Interviewer: What surface does this minibinder cover on ACR, from Haloferacales?

The target, possibly one domain of the protein: MHLEHISRTDGSVKTLATDVEIATTLCARVRGLMFRRDFSIGSALVFRFNRVSYRRIHMLFVYTDLDVLWLKDNTVSECAQLSAWYGIGTANADTVIELPAGVADAVTVGDTVQINIDI

The 63-residue starting binder: DEEEYERLKRRVVRAARRAVAKARRRGKSPEEIGLIVTMIGRVPDLGIAENEESLDRLVDELV

Designer: It covers a largely hydrophobic patch formed by a short helix, nearby loops and an exposed strand edge, with several arginines around it. All structures here are computed rather than measured, as is each change's effect on binding.

Interviewer: The first trial changes binder arginine 42 to lysine, in helix 2. What happens?

Designer: It ranks about level, so the start remains the running best. Both side chains lie against target Val30, and lysine adds a hydrogen bond to its backbone, while binder Leu58 loses touch with that valine.

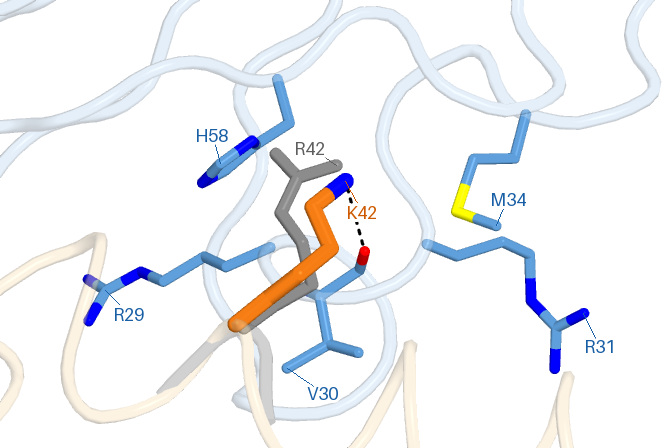
Arginine 42 to lysine near target Val30, with the old side chain gray, the new one orange and target residues blue. These views use one predicted model apiece and draw its polar contacts as dashes; the text counts only contacts that most of the models share.

Interviewer: And isoleucine 48 to methionine, in the binder's loop?

Designer: Predicted binding is stronger, and Met48 is carried forward. It meets the same target residues, Leu26, Arg29 and Phe49. The contacts don't explain the gain, though a flexible, unbranched chain may settle among them more easily.

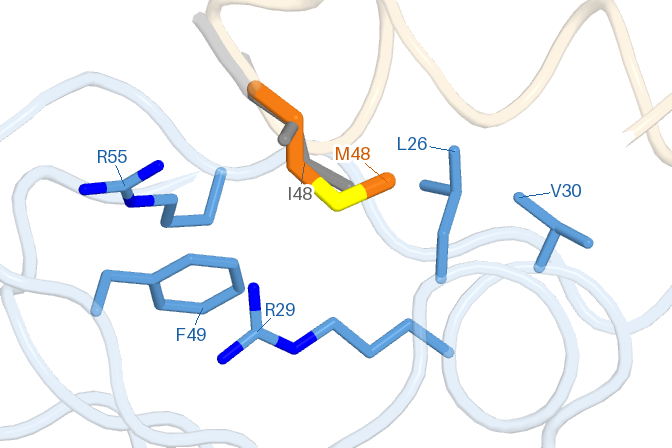
Isoleucine 48 to methionine among target Leu26, Arg29 and Phe49.

Interviewer: What about leucine 46 to glutamine, at the end of helix 2?

Designer: That ranks far lower. Leu46 rests against target Arg29 and Phe49, and its backbone hydrogen-bonds to Arg55. With glutamine, the binder cannot be placed reliably, perhaps because a polar amide suits that greasy spot poorly.

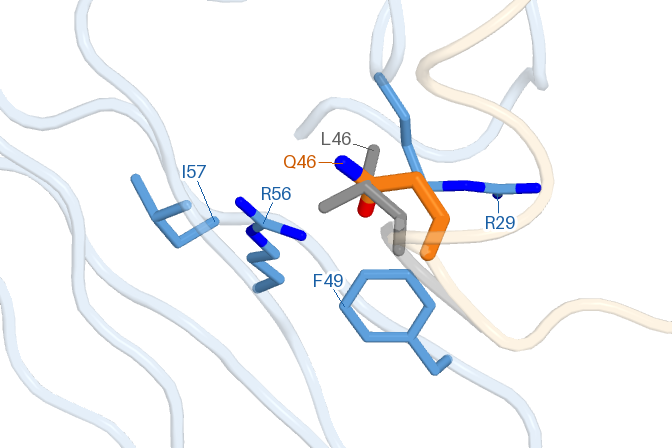
Leucine 46 to glutamine beside target Arg29 and Phe49.

Interviewer: Suppose helix 2 takes arginine 42 to threonine and aspartate 45 to glutamine?

Designer: The pair is expected to hurt badly. Arg42 contacts target Val30 and His58, while Asp45 pairs backbone to backbone with target Arg56. No dependable complex emerges afterward, and neither change can be blamed alone.

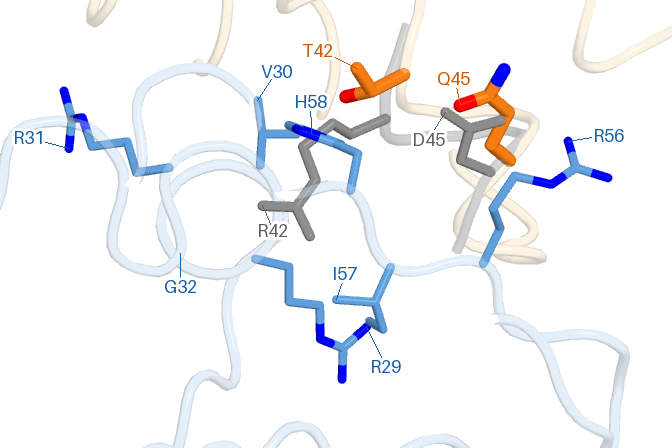
Arginine 42 to threonine and aspartate 45 to glutamine near target Val30, Arg56 and His58.

Interviewer: How about glutamate 50 to asparagine in the loop, with leucine 58 to tyrosine in helix 3?

Designer: Predicted affinity falls sharply, and the binding arrangement becomes uncertain. Both original residues touch target Leu26, and Leu58 also covers target Cys27 and Val30. Tyrosine might crowd that helix, but its effect isn't isolated.

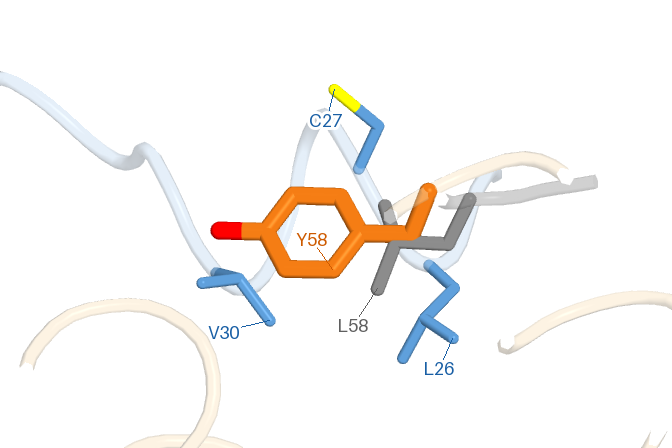
Leucine 58 to tyrosine by target Leu26, Cys27 and Val30.

Interviewer: Next, arginine 7 to glutamate in helix 1, with leucine 35 to alanine in helix 2?

Designer: This ranks far higher and becomes the running best. Position 7 makes no lasting target contact either way. Ala35 keeps leucine's partners, target Phe35 and Phe61, while binder Arg42 gains contact with target Met34 and a hydrogen bond to the His58 backbone. A smaller side chain may let the helix sit closer, though this trial cannot divide the credit.

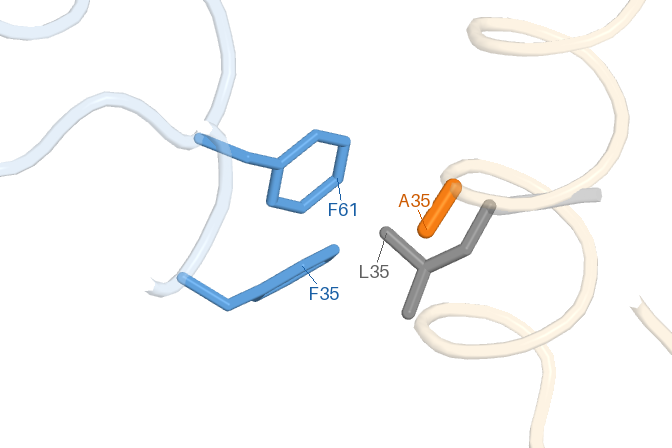
Leucine 35 to alanine facing target Phe35 and Phe61.

Interviewer: What of glycine 34 to leucine and proline 44 to leucine, both in helix 2?

Designer: Predicted affinity rises, and both are kept. Gly34 only grazes target Phe61, whereas Leu34 lies against it. Position 44 has no consistent target contact before or after. Replacing glycine and proline could also steady the helix, so either change may contribute.

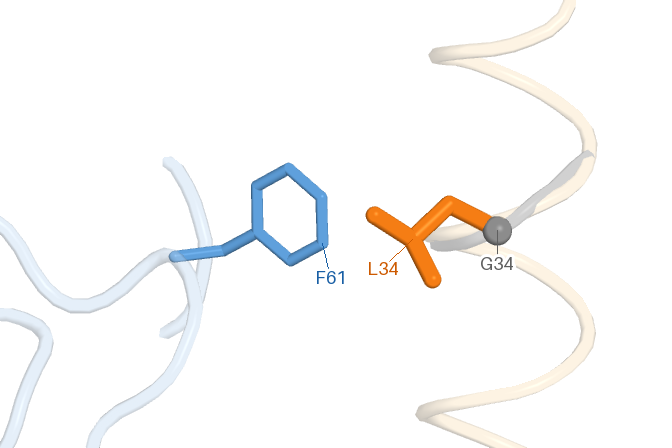
Glycine 34 to leucine beside target Phe61.

Interviewer: Then alanine 35 to lysine, with leucine 62 to phenylalanine in helix 3?

Designer: Together they are predicted to be deleterious. Phe62 reaches target Cys27 and Val30, where leucine only brushes Cys27, but binder Met39 loses Val30. Lys35 still meets both target phenylalanines, plausibly poor company for a long, charged side chain.

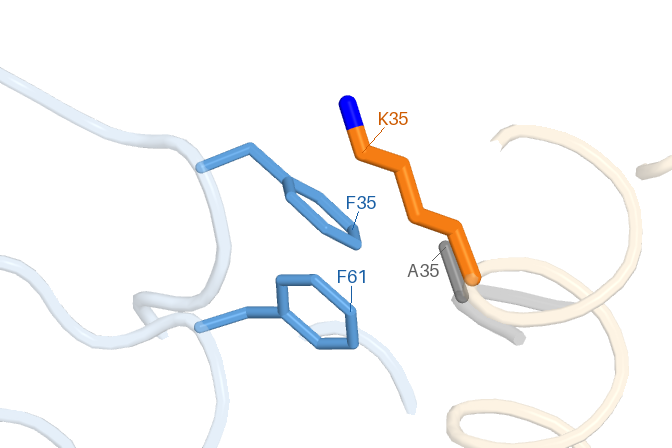
Alanine 35 to lysine against target Phe35 and Phe61.

Interviewer: And arginine 42 to aspartate, with glutamate 61 to threonine in helix 3?

Designer: The design ranks much lower, with no trustworthy placement on the target. Glu61 hardly reaches target Cys27, whereas Arg42 hydrogen-bonds to the target's Val30 backbone and leans on His58. Short, acidic aspartate therefore seems the likelier cause.

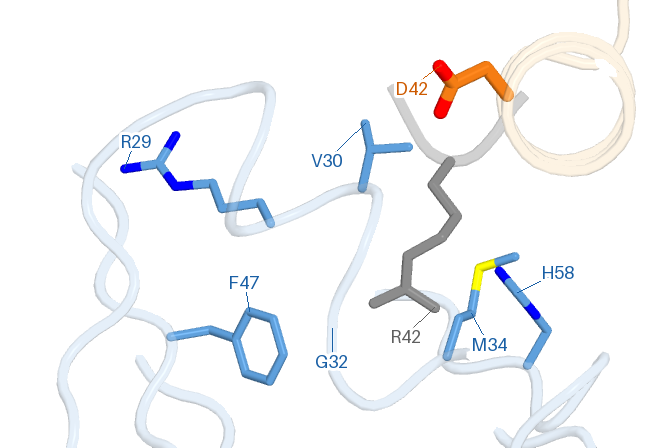
Arginine 42 to aspartate near target Val30 and His58.

Interviewer: What follows from leucine 34 to phenylalanine plus leucine 46 to glutamate?

Designer: Predicted binding is far weaker. Phe34 adds target Leu60 to its Phe61 contact, but Glu46 loses target Phe49, keeping only the backbone bond to Arg55. Binder Thr38 and Met48 also shed contacts. As with glutamine, a polar group at 46 appears costly.

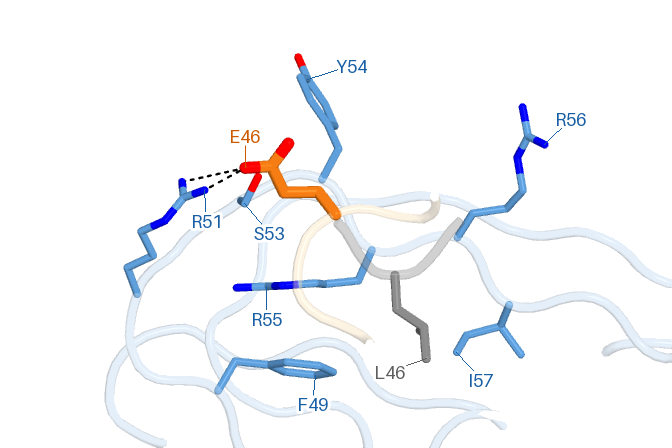
Leucine 46 to glutamate near target Phe49 and Arg55.

Interviewer: In the loop, glycine 47 to glutamine and methionine 48 to aspartate?

Designer: The combination is predicted to be neutral and isn't kept. Gln47 retains the backbone bond to target Arg55 and adds a hydrogen bond to Ser53. Asp48 still touches target Leu26, loses Phe49 and forms a salt bridge with Arg29. Polar gains may offset the lost hydrophobic contact.

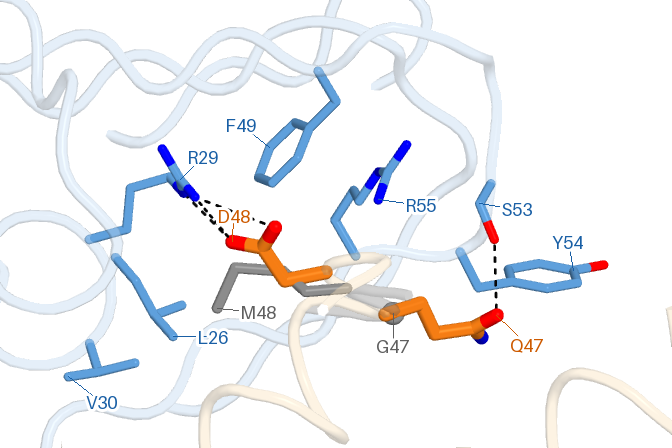
Glycine 47 to glutamine and methionine 48 to aspartate by target Arg29, Phe49 and Ser53.

Interviewer: How does arginine 42 to threonine fare alongside leucine 62 to tyrosine?

Designer: It ranks lower. Thr42 still touches target Val30 and hydrogen-bonds to His58, but lacks arginine's bond to the Val30 backbone. Tyr62 gains one to the target's Cys27 backbone. Meanwhile, the binder's loop lets go of target Arg55 and Phe49, which may outweigh the additions.

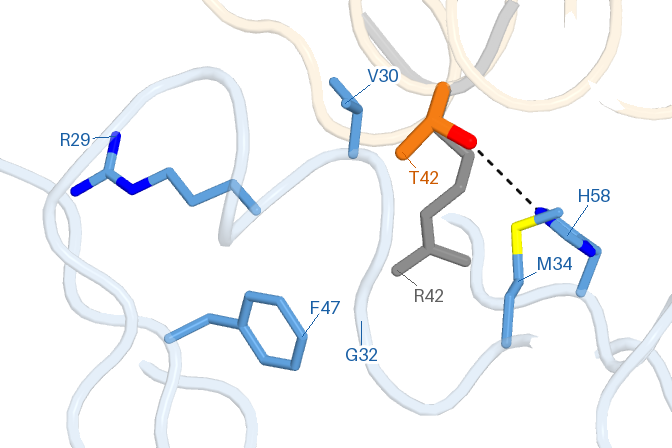
Arginine 42 to threonine beside target Val30 and His58.

Interviewer: And alanine 35 to methionine with valine 43 to phenylalanine, both in helix 2?

Designer: These are expected to hurt. Met35 keeps both target phenylalanines, and position 43 only skims target Leu26 and Val30 either way. Binder Met48 and Glu50 both lose Leu26, so added bulk may shift the binder.

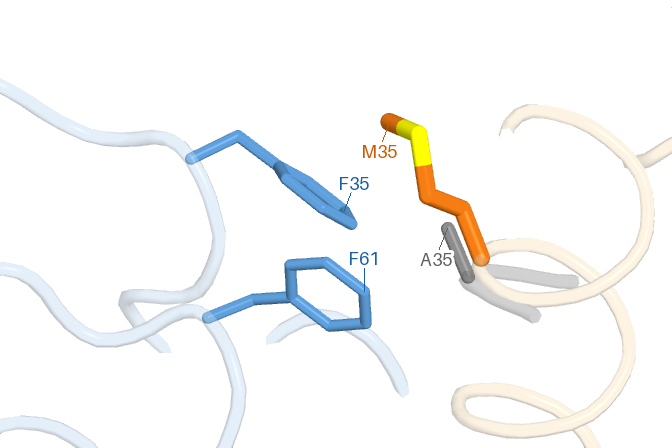
Alanine 35 to methionine facing target Phe35 and Phe61.

Interviewer: What about glycine 47 to aspartate with leucine 58 to isoleucine?

Designer: Predicted affinity is about unchanged, so the running best stands. Asp47 adds a salt bridge to target Arg51, a hydrogen bond to Ser53 and contact with Tyr54, and Ile58 picks up target Cys27. However, binder Met48 loses target Leu26 and Phe49, possibly cancelling those gains.

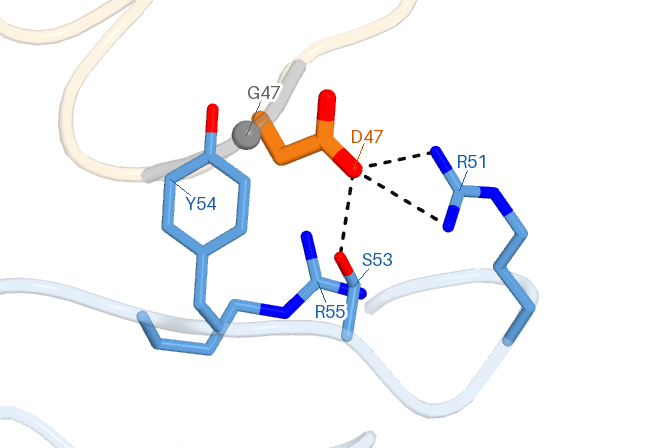
Glycine 47 to aspartate among target Arg51, Ser53, Tyr54 and Arg55.

Interviewer: Now arginine 42 to phenylalanine together with leucine 46 to phenylalanine?

Designer: That is predicted to be strongly deleterious. The rings find plenty to touch: target Val30, Met34 and His58 for Phe42, and target Arg29, Phe47, Phe49 and Ile57 for Phe46. Yet binder residues 45 to 47 lose their backbone bonds to target Arg55 and Arg56, suggesting that the rings pry this segment off the strand.

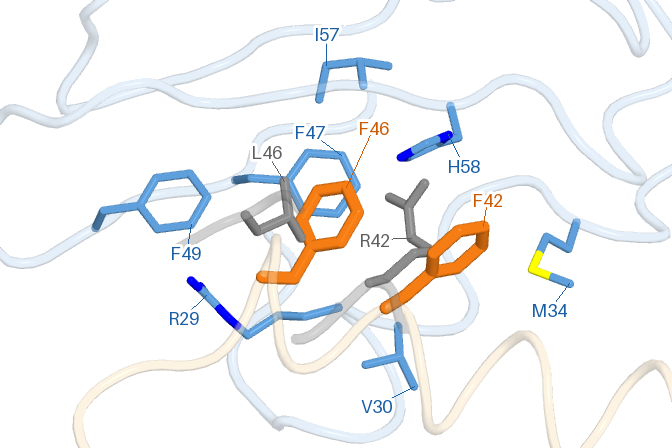
Arginine 42 and leucine 46, each changed to phenylalanine, near target Val30, Phe49 and His58.

Interviewer: What does alanine 35 to leucine do by itself?

Designer: Predicted binding weakens. Leucine meets the same target phenylalanines, but binder Thr38 loses target Met34, and binder Met39 loses target Arg31. This reversal isolates position 35, supporting the idea that a small residue lets the neighboring helix turn make contact.

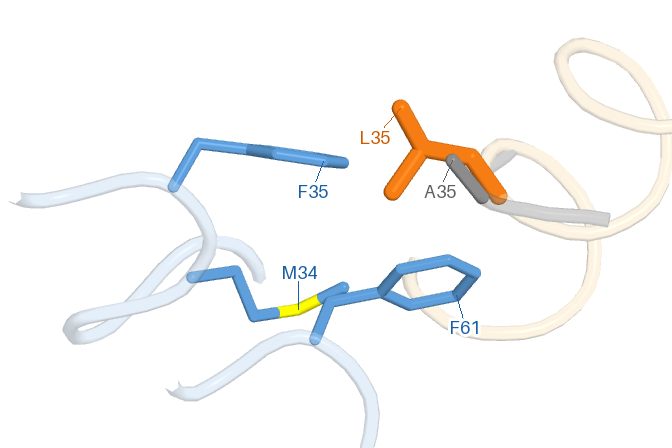
Alanine 35 to leucine near target Met34, Phe35 and Phe61.

Interviewer: And leucine 34 to tyrosine?

Designer: It ranks about the same, so leucine stays. Tyrosine reaches target Leu60 as well as Phe61, and binder Asp45 gains a hydrogen bond to target His58. The site seems to accept a ring without rewarding it.

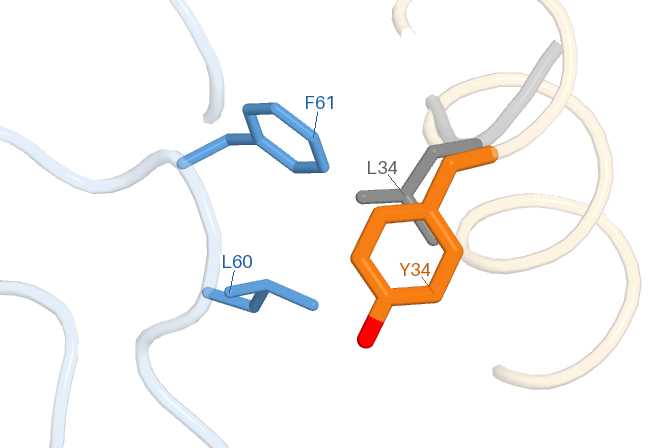
Leucine 34 to tyrosine beside target Leu60 and Phe61.

Interviewer: Which design comes out best overall?

Designer: The one carrying Glu7, Leu34, Ala35, Leu44 and Met48. It ranks far above the start, and its interface is predicted with confidence.

Its sequence: DEEEYEELKRRVVRAARRAVAKARRRGKSPEEILAIVTMIGRVLDLGMAENEESLDRLVDELV

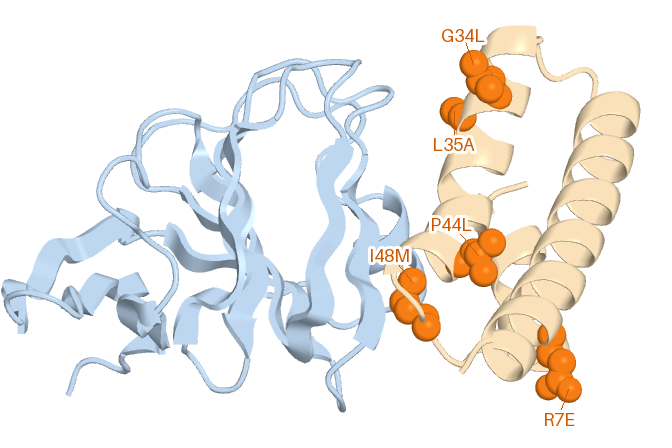
The final complex, with the target pale blue, the binder pale orange and side chains differing from the start as orange spheres.

Interviewer: So what does this target want from a binder?

Designer: The predictions favor an interface carried by helix 2 and the following loop. That means small alanine at 35 against target Phe35 and Phe61, leucine or tyrosine at 34, and Thr38 and Met39 over target Met34. They prefer long, basic arginine or lysine at 42 by target Val30, and leucine at 46 against target Phe49, with the backbone of 45 to 47 bonded to the target's strand. Met48 and Leu58 cover target Leu26, though the loop tolerates some polar replacements that find partners.

They disfavor larger residues at 35 and polar ones at 46. Short or aromatic residues at 42 also fare poorly, though they appear only in paired changes. Extra contacts are not expected to help when they cost the backbone bonds to the strand.